# Side-chain replacements in a nanobody against 5-methylcytosine-specific restriction enzyme A

Target, 5-methylcytosine-specific restriction enzyme A from Bacillota (possibly one domain): MPNKDDFLKEIQKLLNGAKSKGASYIDINSGEVHRSLGGYPGKKHAMPSCCDAMYELMKDNDEIISAPQSGKGASLTIRYYI

Starting nanobody, numbered sequentially along the chain: EVQLVESGGGLVQPGGSLRLSCAASGYTSSIIFMGWYRQAPGKGREFVAAIVGNGYITYADSVKGRFTISRDNSKNTVYLQMNSLRAEDTAVYYCAAFTRANLGTFYWGQGTQVTVSS

The predicted pose of the binder on its target:
Amino acid sequence: MPNKDDFLKEIQKLLNGAKSKGASYIDINSGEVHRSLGGYPGKKHAMPSCCDAMYELMKDNDEIISAPQSGKGASLTIRYYI
Amino acid sequence: EVQLVESGGGLVQPGGSLRLSCAASGYTSSIIFMGWYRQAPGKGREFVAAIVGNGYITYADSVKGRFTISRDNSKNTVYLQMNSLRAEDTAVYYCAAFTRANLGTFYWGQGTQVTVSS
């Protein structure tokens, strides 16, 4: 089961990849991140930890594109500006 | 420590309106999520509305079109304008929030009673 540090590393990897390609932003979805690291969907998943990692890396001018009602769930999508 | 203080509850007729306020204090980092839940007697606490991050707004289906959530410029106070109130809206309304420094913890207010009755 991935932990918050695993999610942080994956999100940082995605951000760095976007920067190296000259992108002005990247949209990252929590469900896709957790799915790529494994354990989701499934009985035991760490979606709250994935979302916490996404919020931790969020800056003031980054945008919520979509979010679940609890604020933490598979529909959380953040636009990170590069 | 983060404190959330609700106000604006009361008794109102069906079809009436109320405006709830929730003020946050004691936070040391940005508020990521701030919104409203409600709990009717004998039922679980249910989501009503929230503002997330830079201004993304979400509503429960049961209140869409009747309730409007908004936030002041300082981002430490949210409002819930409740129009076209129905008996089923009767509940204690709780403010809820989490901050960037403490993402794992919802903070809750003490609640404000809303009663819709003839």

All structures and outcomes described here were computed, and none was checked by experiment.

1. I32Q+F33M+R100Q was predicted to be very harmful. In the starting design, Ile32 of CDR1 had rested on the target's helical Tyr55, Phe33 had covered its Ser70 and Gly71, and Arg100 of CDR3 had hydrogen-bonded to the backbone of its Glu56 and Met58. The variant had no reliable binding mode, and no single replacement could be blamed.

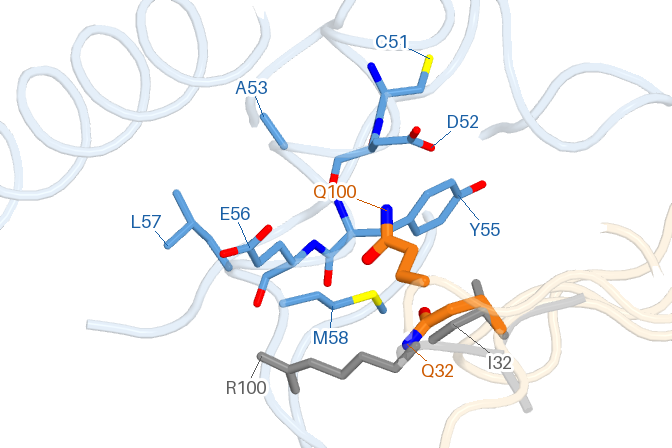
R100Q and I32Q superposed on the earlier pose near target Tyr55, Glu56 and Met58, with old side chains gray, new ones orange and target residues blue. These views use one predicted model apiece and draw its polar contacts as dashes; the text goes by what most predictions agree on, which may be fewer bonds.

2. R100N alone was also predicted to be severely harmful, leaving the docking uncertain. Asparagine is short and neutral, so it probably could not reach the target backbone at Glu56 and Met58 as arginine had.

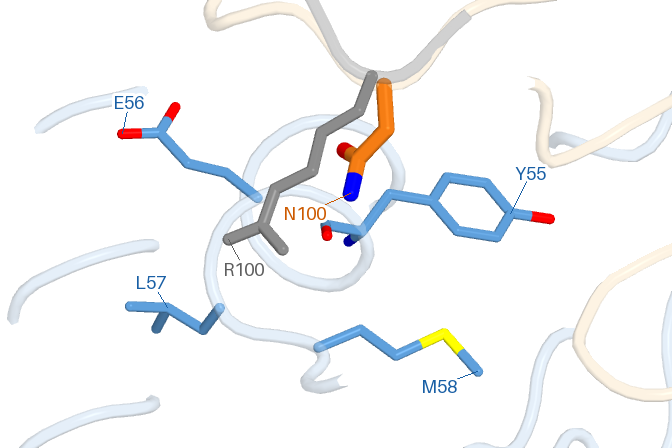
R100N superposed on the earlier pose, beside target Glu56 and Met58.

3. For Y56T, in CDR2, the prediction was strongly harmful. The binder's tyrosine had lain along target Ile64, Ile65, Ser66 and Ala67, a strand and the start of the following loop. No dependable complex emerged with threonine, which presumably covered too little of that stretch.

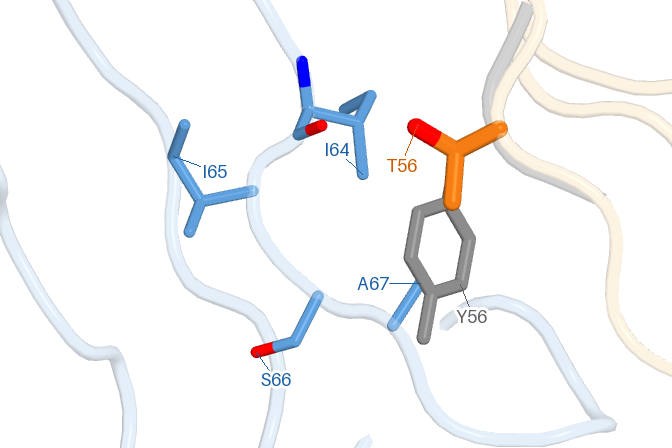
Y56T superposed on the earlier pose, along target Ile64 to Ala67.

4. I32Q+V52N+G53S was predicted to be very harmful, with no convincing placement on the target. The binder's Val52 had sat against target Tyr55, Ile64 and Ala67, while its Gly53 had grazed Met58 and Ile64. All the new side chains were polar, which may have suited this largely hydrophobic patch poorly.

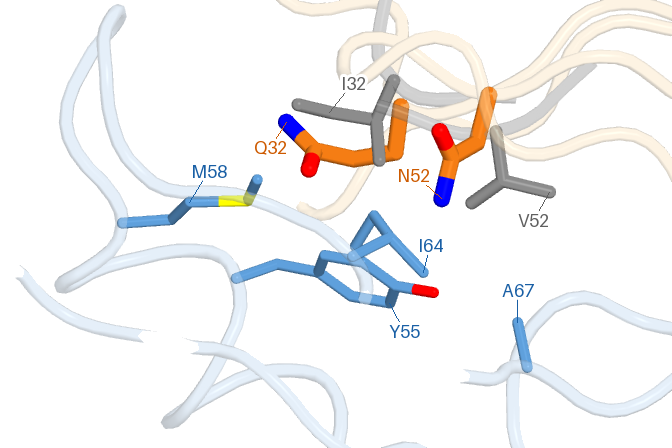
V52N and I32Q superposed on the earlier pose, near target Tyr55, Met58, Ile64 and Ala67.

5. G53T by itself was predicted to be highly harmful, and the binding mode became uncertain. Since glycine had only brushed target Met58 and Ile64, its value may have lain in leaving room, or in permitting a CDR2 backbone conformation that threonine disfavors.

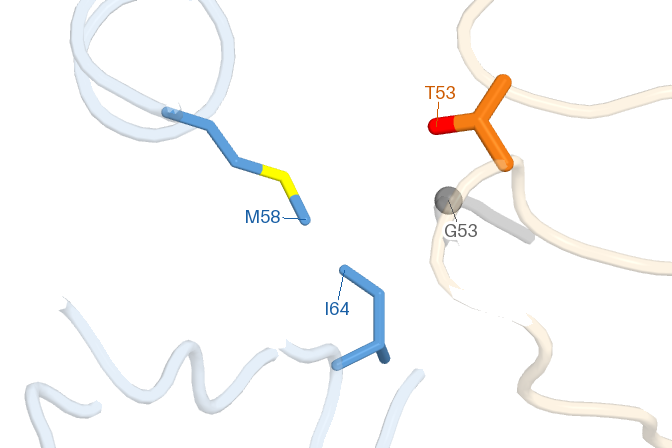
G53T superposed on the earlier pose, beside target Met58 and Ile64.

6. The pair Y56M+L103F was predicted to be very harmful and gave no trustworthy complex. Leu103 of CDR3 had nestled against Asp52, Tyr55 and Glu56 on the target helix, with its backbone hydrogen-bonded to Lys72. A bulkier ring there, the loss of the binder's Tyr56 ring, or both could have been responsible.

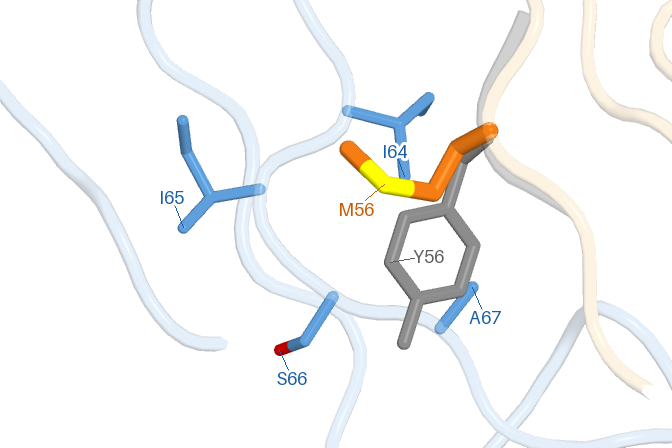
Y56M superposed on the earlier pose, along target Ile64 to Ala67.

7. I32L+R100W was likewise predicted to be strongly harmful, without a well-defined docking. Leucine kept position 32 hydrophobic for target Tyr55, whereas tryptophan put a rigid, neutral ring where a flexible cation had reached the target backbone. The latter seemed the likelier culprit, although the variant did not separate them.

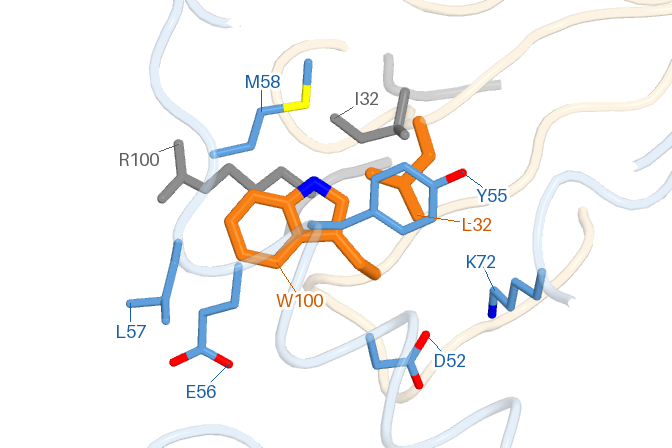
R100W and I32L superposed on the earlier pose, near target Tyr55, Glu56 and Met58.

8. I32T+T58I+G104A was predicted to be severely harmful. The binder's Thr58 had been at the fringe of target Pro68 and Gln69, and its Gly104 at the fringe of Asp52 and Lys72. Added bulk at either, or poorer packing on target Tyr55 from position 32, might explain why no reliable complex formed. The starting design remained the current lead.

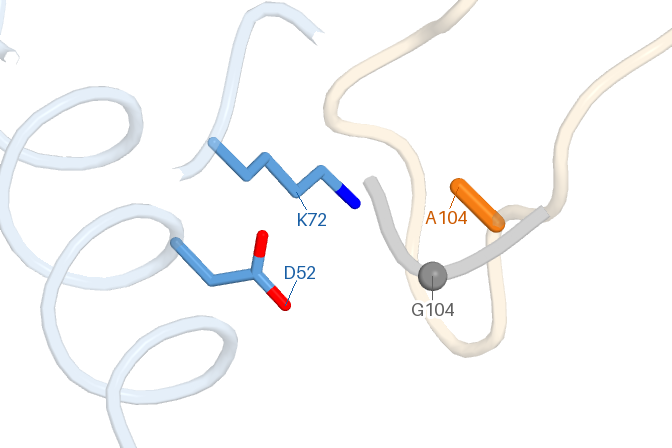
G104A superposed on the earlier pose, beside target Asp52 and Lys72.

9. F33Y was predicted to be very helpful and became the current lead. The ring still covered target Ser70 and Gly71, but now also lay against Gln69 and hydrogen-bonded to its backbone. The added hydroxyl evidently suited this loop, supplying a polar anchor without sacrificing aromatic packing. Elsewhere, the binder's Phe98 gained contact with target Gly71, while Arg100 lost its bond to the Glu56 backbone.

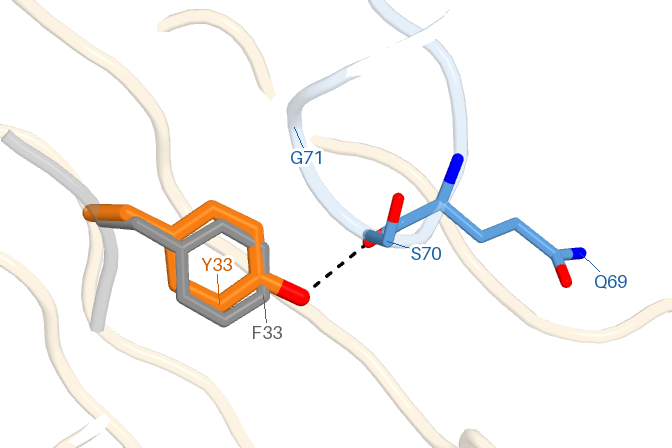
F33Y beside target Gln69, Ser70 and Gly71.

10. Relative to the current lead, Y56N+L103A+G104N was predicted to be very harmful. The binder's Asn56 hydrogen-bonded to the backbone of target Ile65 and still touched Ile64 and Ser66, but no longer packed against Ile65 or Ala67. Ala103 kept the backbone bond to target Lys72 and the contacts with Asp52 and Tyr55, but lost Glu56; Asn104 stayed peripheral. The new hydrogen bond apparently did not make up for the lost packing.

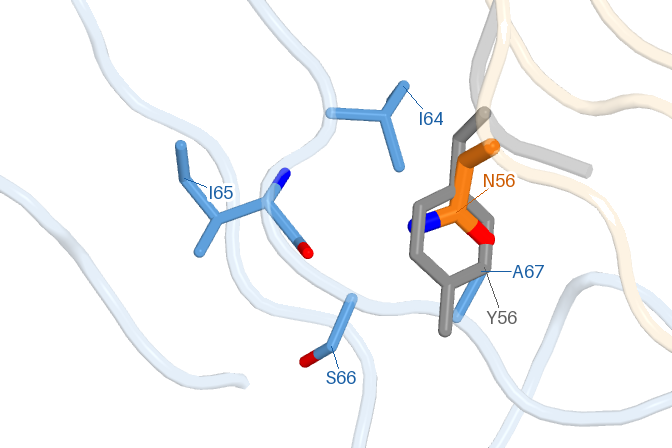
Y56N along target Ile64, Ile65, Ser66 and Ala67.

11. With Y33F+L103K, the predicted effect was again strongly harmful, and the docking was unresolved. Reverting position 33 removed the hydroxyl that had been so useful at the target's Gln69 loop. Lysine at 103 might have complemented target Asp52 and Glu56, but it also brought a charge near Tyr55 and Lys72; its own effect was not isolated.

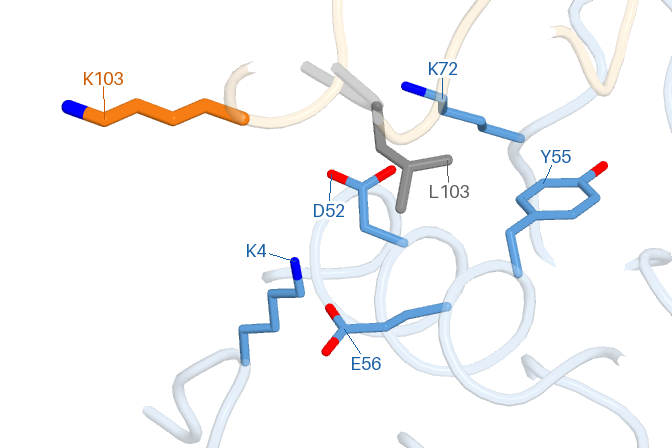
L103K superposed on the earlier pose, among target Lys4, Asp52, Tyr55, Glu56 and Lys72.

12. V52L+F98T+R100G was predicted to be highly harmful and yielded no credible complex. It removed the CDR3 ring that had contacted target Tyr55, Gly71 and Lys72, along with the side chain that had reached Met58. It also enlarged the binder residue facing target Tyr55 and Ile64. Any of these could have mattered.

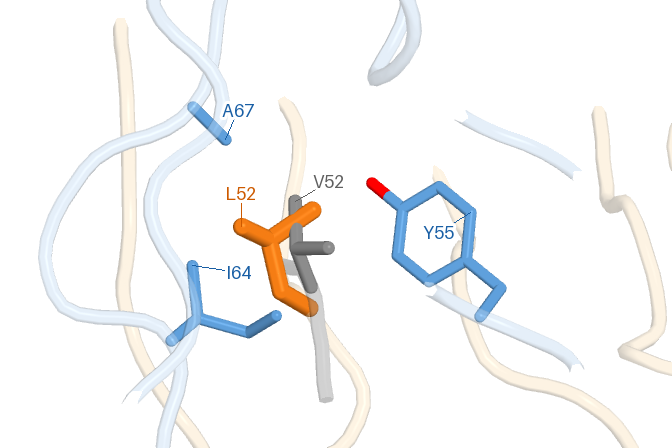
V52L superposed on the earlier pose, near target Tyr55, Ile64 and Ala67.

13. G53D+Y56M+F98W was predicted to be very harmful, with the binder's placement left in doubt. Aspartate put a charge where glycine had skirted target Met58 and Ile64, methionine replaced the ring along the strand, and tryptophan added bulk beside target Tyr55. The damage could not be apportioned.

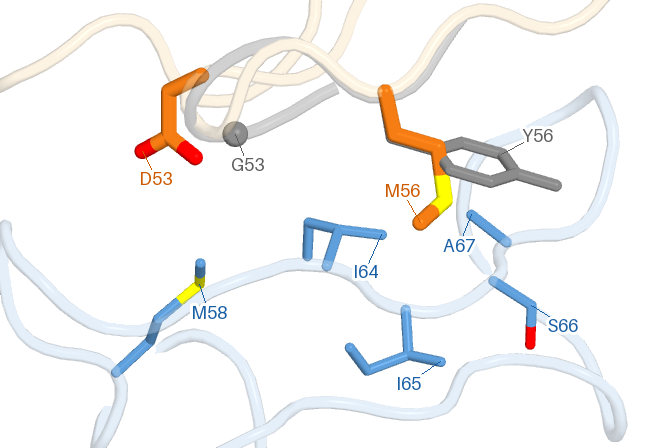
Y56M and G53D superposed on the earlier pose, near target Met58 and Ile64 to Ala67.

14. N54R+R100K was predicted to be helpful, and both replacements entered the current lead. Lys100 kept the hydrogen bond to the backbone of target Met58, restored the one to Glu56 and also packed against that residue. A flexible cation plausibly suits this spot, where a helix ends beside an acidic side chain. Arg54 in CDR2, like the asparagine before it, only skimmed target Asp60 and Asp62, so the contacts pointed toward Lys100 without proving it responsible.

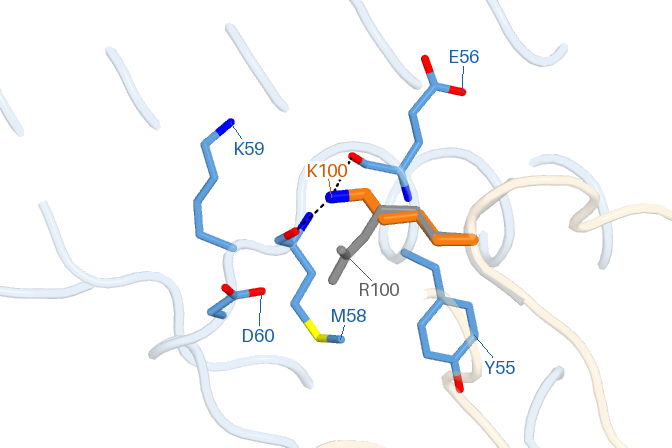
R100K near target Tyr55, Glu56, Met58, Lys59 and Asp60.

15. I32V+M34I+G55S was predicted to be helpful and became the current lead. Val32 rested on target Tyr55 as isoleucine had, and binder positions 34 and 55 made no consistent target contact before or after, so their own contacts did not explain the gain. Elsewhere, the binder's Arg54 acquired a hydrogen bond to the backbone of target Asp60, and the backbone of its Tyr59 bonded to target Gln69. The loops may have settled slightly differently.

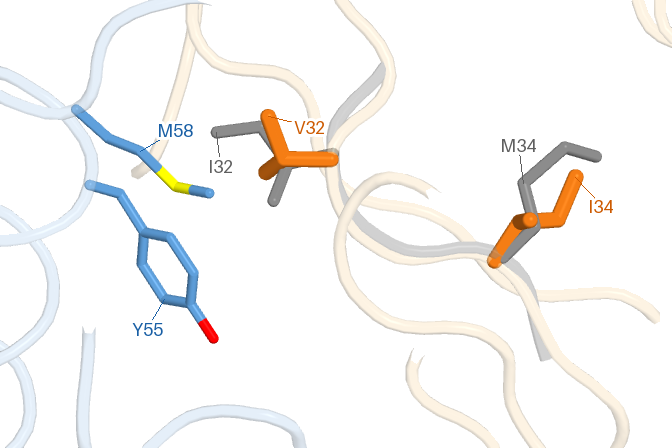
I32V and M34I, with target Tyr55 and Met58.

16. K100D was predicted to be severely harmful, leaving no dependable binding mode. Lysine had lain against target Glu56 and donated a hydrogen bond to the Met58 backbone. Aspartate is shorter, cannot normally donate such a bond, and would probably be repelled by the glutamate.

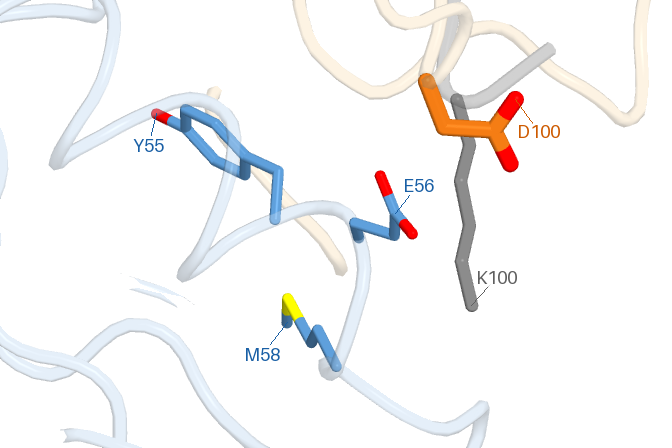
K100D superposed on the earlier pose, near target Tyr55, Glu56 and Met58.

17. For Y56R+K100H, the prediction was very harmful, with uncertain docking. Arginine offered length but no aromatic ring for the target strand, and histidine, shorter than lysine and mostly neutral, seemed a poor partner for target Glu56 and Met58. Both positions had already proved sensitive on their own.

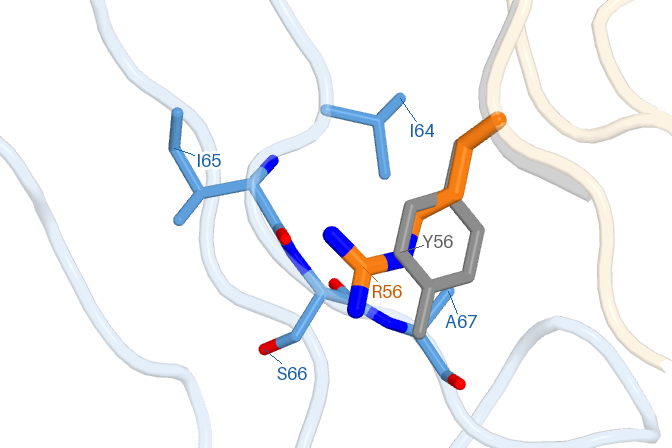
Y56R superposed on the earlier pose, along target Ile64 to Ala67.

18. R54V was predicted to be harmless, though no improvement, so the current lead kept its arginine. Arg54 had hydrogen-bonded to the backbone of target Asp60 and Asp62 and formed a salt bridge with Glu63, whereas valine made no lasting contact. Those polar interactions apparently added little, perhaps because water competes well for such groups.

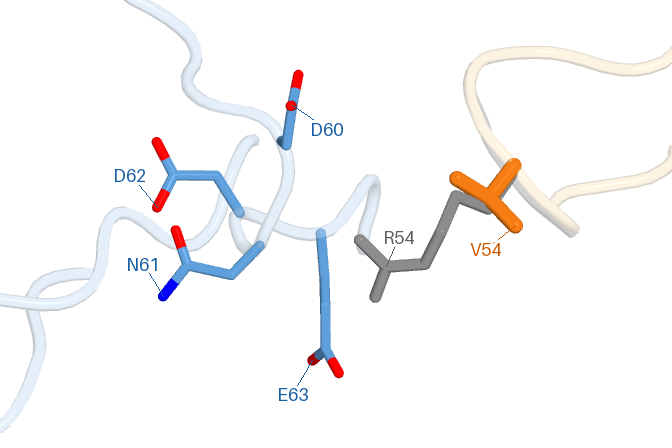
R54V near target Asp60, Asn61, Asp62 and Glu63.

The best design overall carried I32V+F33Y+M34I+N54R+G55S+R100K and was predicted to be much better than the start, with a confidently modelled interface: EVQLVESGGGLVQPGGSLRLSCAASGYTSSIVYIGWYRQAPGKGREFVAAIVGRSYITYADSVKGRFTISRDNSKNTVYLQMNSLRAEDTAVYYCAAFTKANLGTFYWGQGTQVTVSS

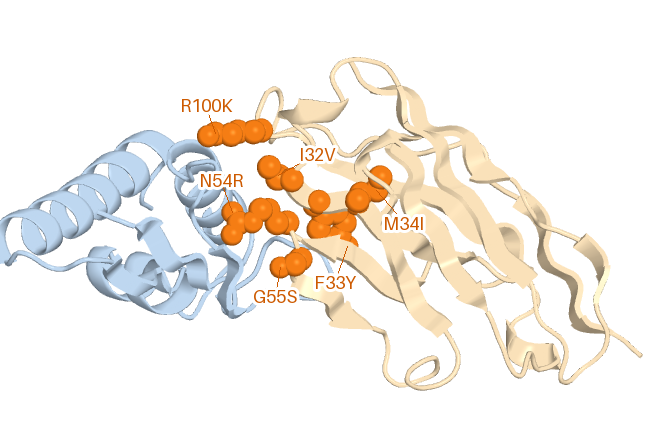
The whole final complex, with the target pale blue, the binder pale orange and the side chains that differ from the start as orange spheres.

The predictions favored a binder that spanned the target's helix, strand and following loop. Target Tyr55 was the hub, met by hydrophobic side chains at binder positions 32, 52, 98 and 103: Val, Val, Phe and Leu in the best design, although none was varied alone. The strand side, from target Ile64 to Ala67, favored the broad ring of the binder's Tyr56. The Gln69 to Gly71 loop clearly preferred tyrosine to phenylalanine at binder position 33, with the binder's Phe47 and Tyr59 also engaging Gln69. At target Glu56 and Met58, the models favored a long, positively charged hydrogen-bond donor, lysine or arginine, from binder position 100.

The predictions argued against short neutral or acidic residues at binder position 100, giving up the ring at 56, and replacing Gly53, where even threonine was poorly tolerated. Position 54 was more forgiving, since its salt bridge and hydrogen bonds could be removed at little predicted cost.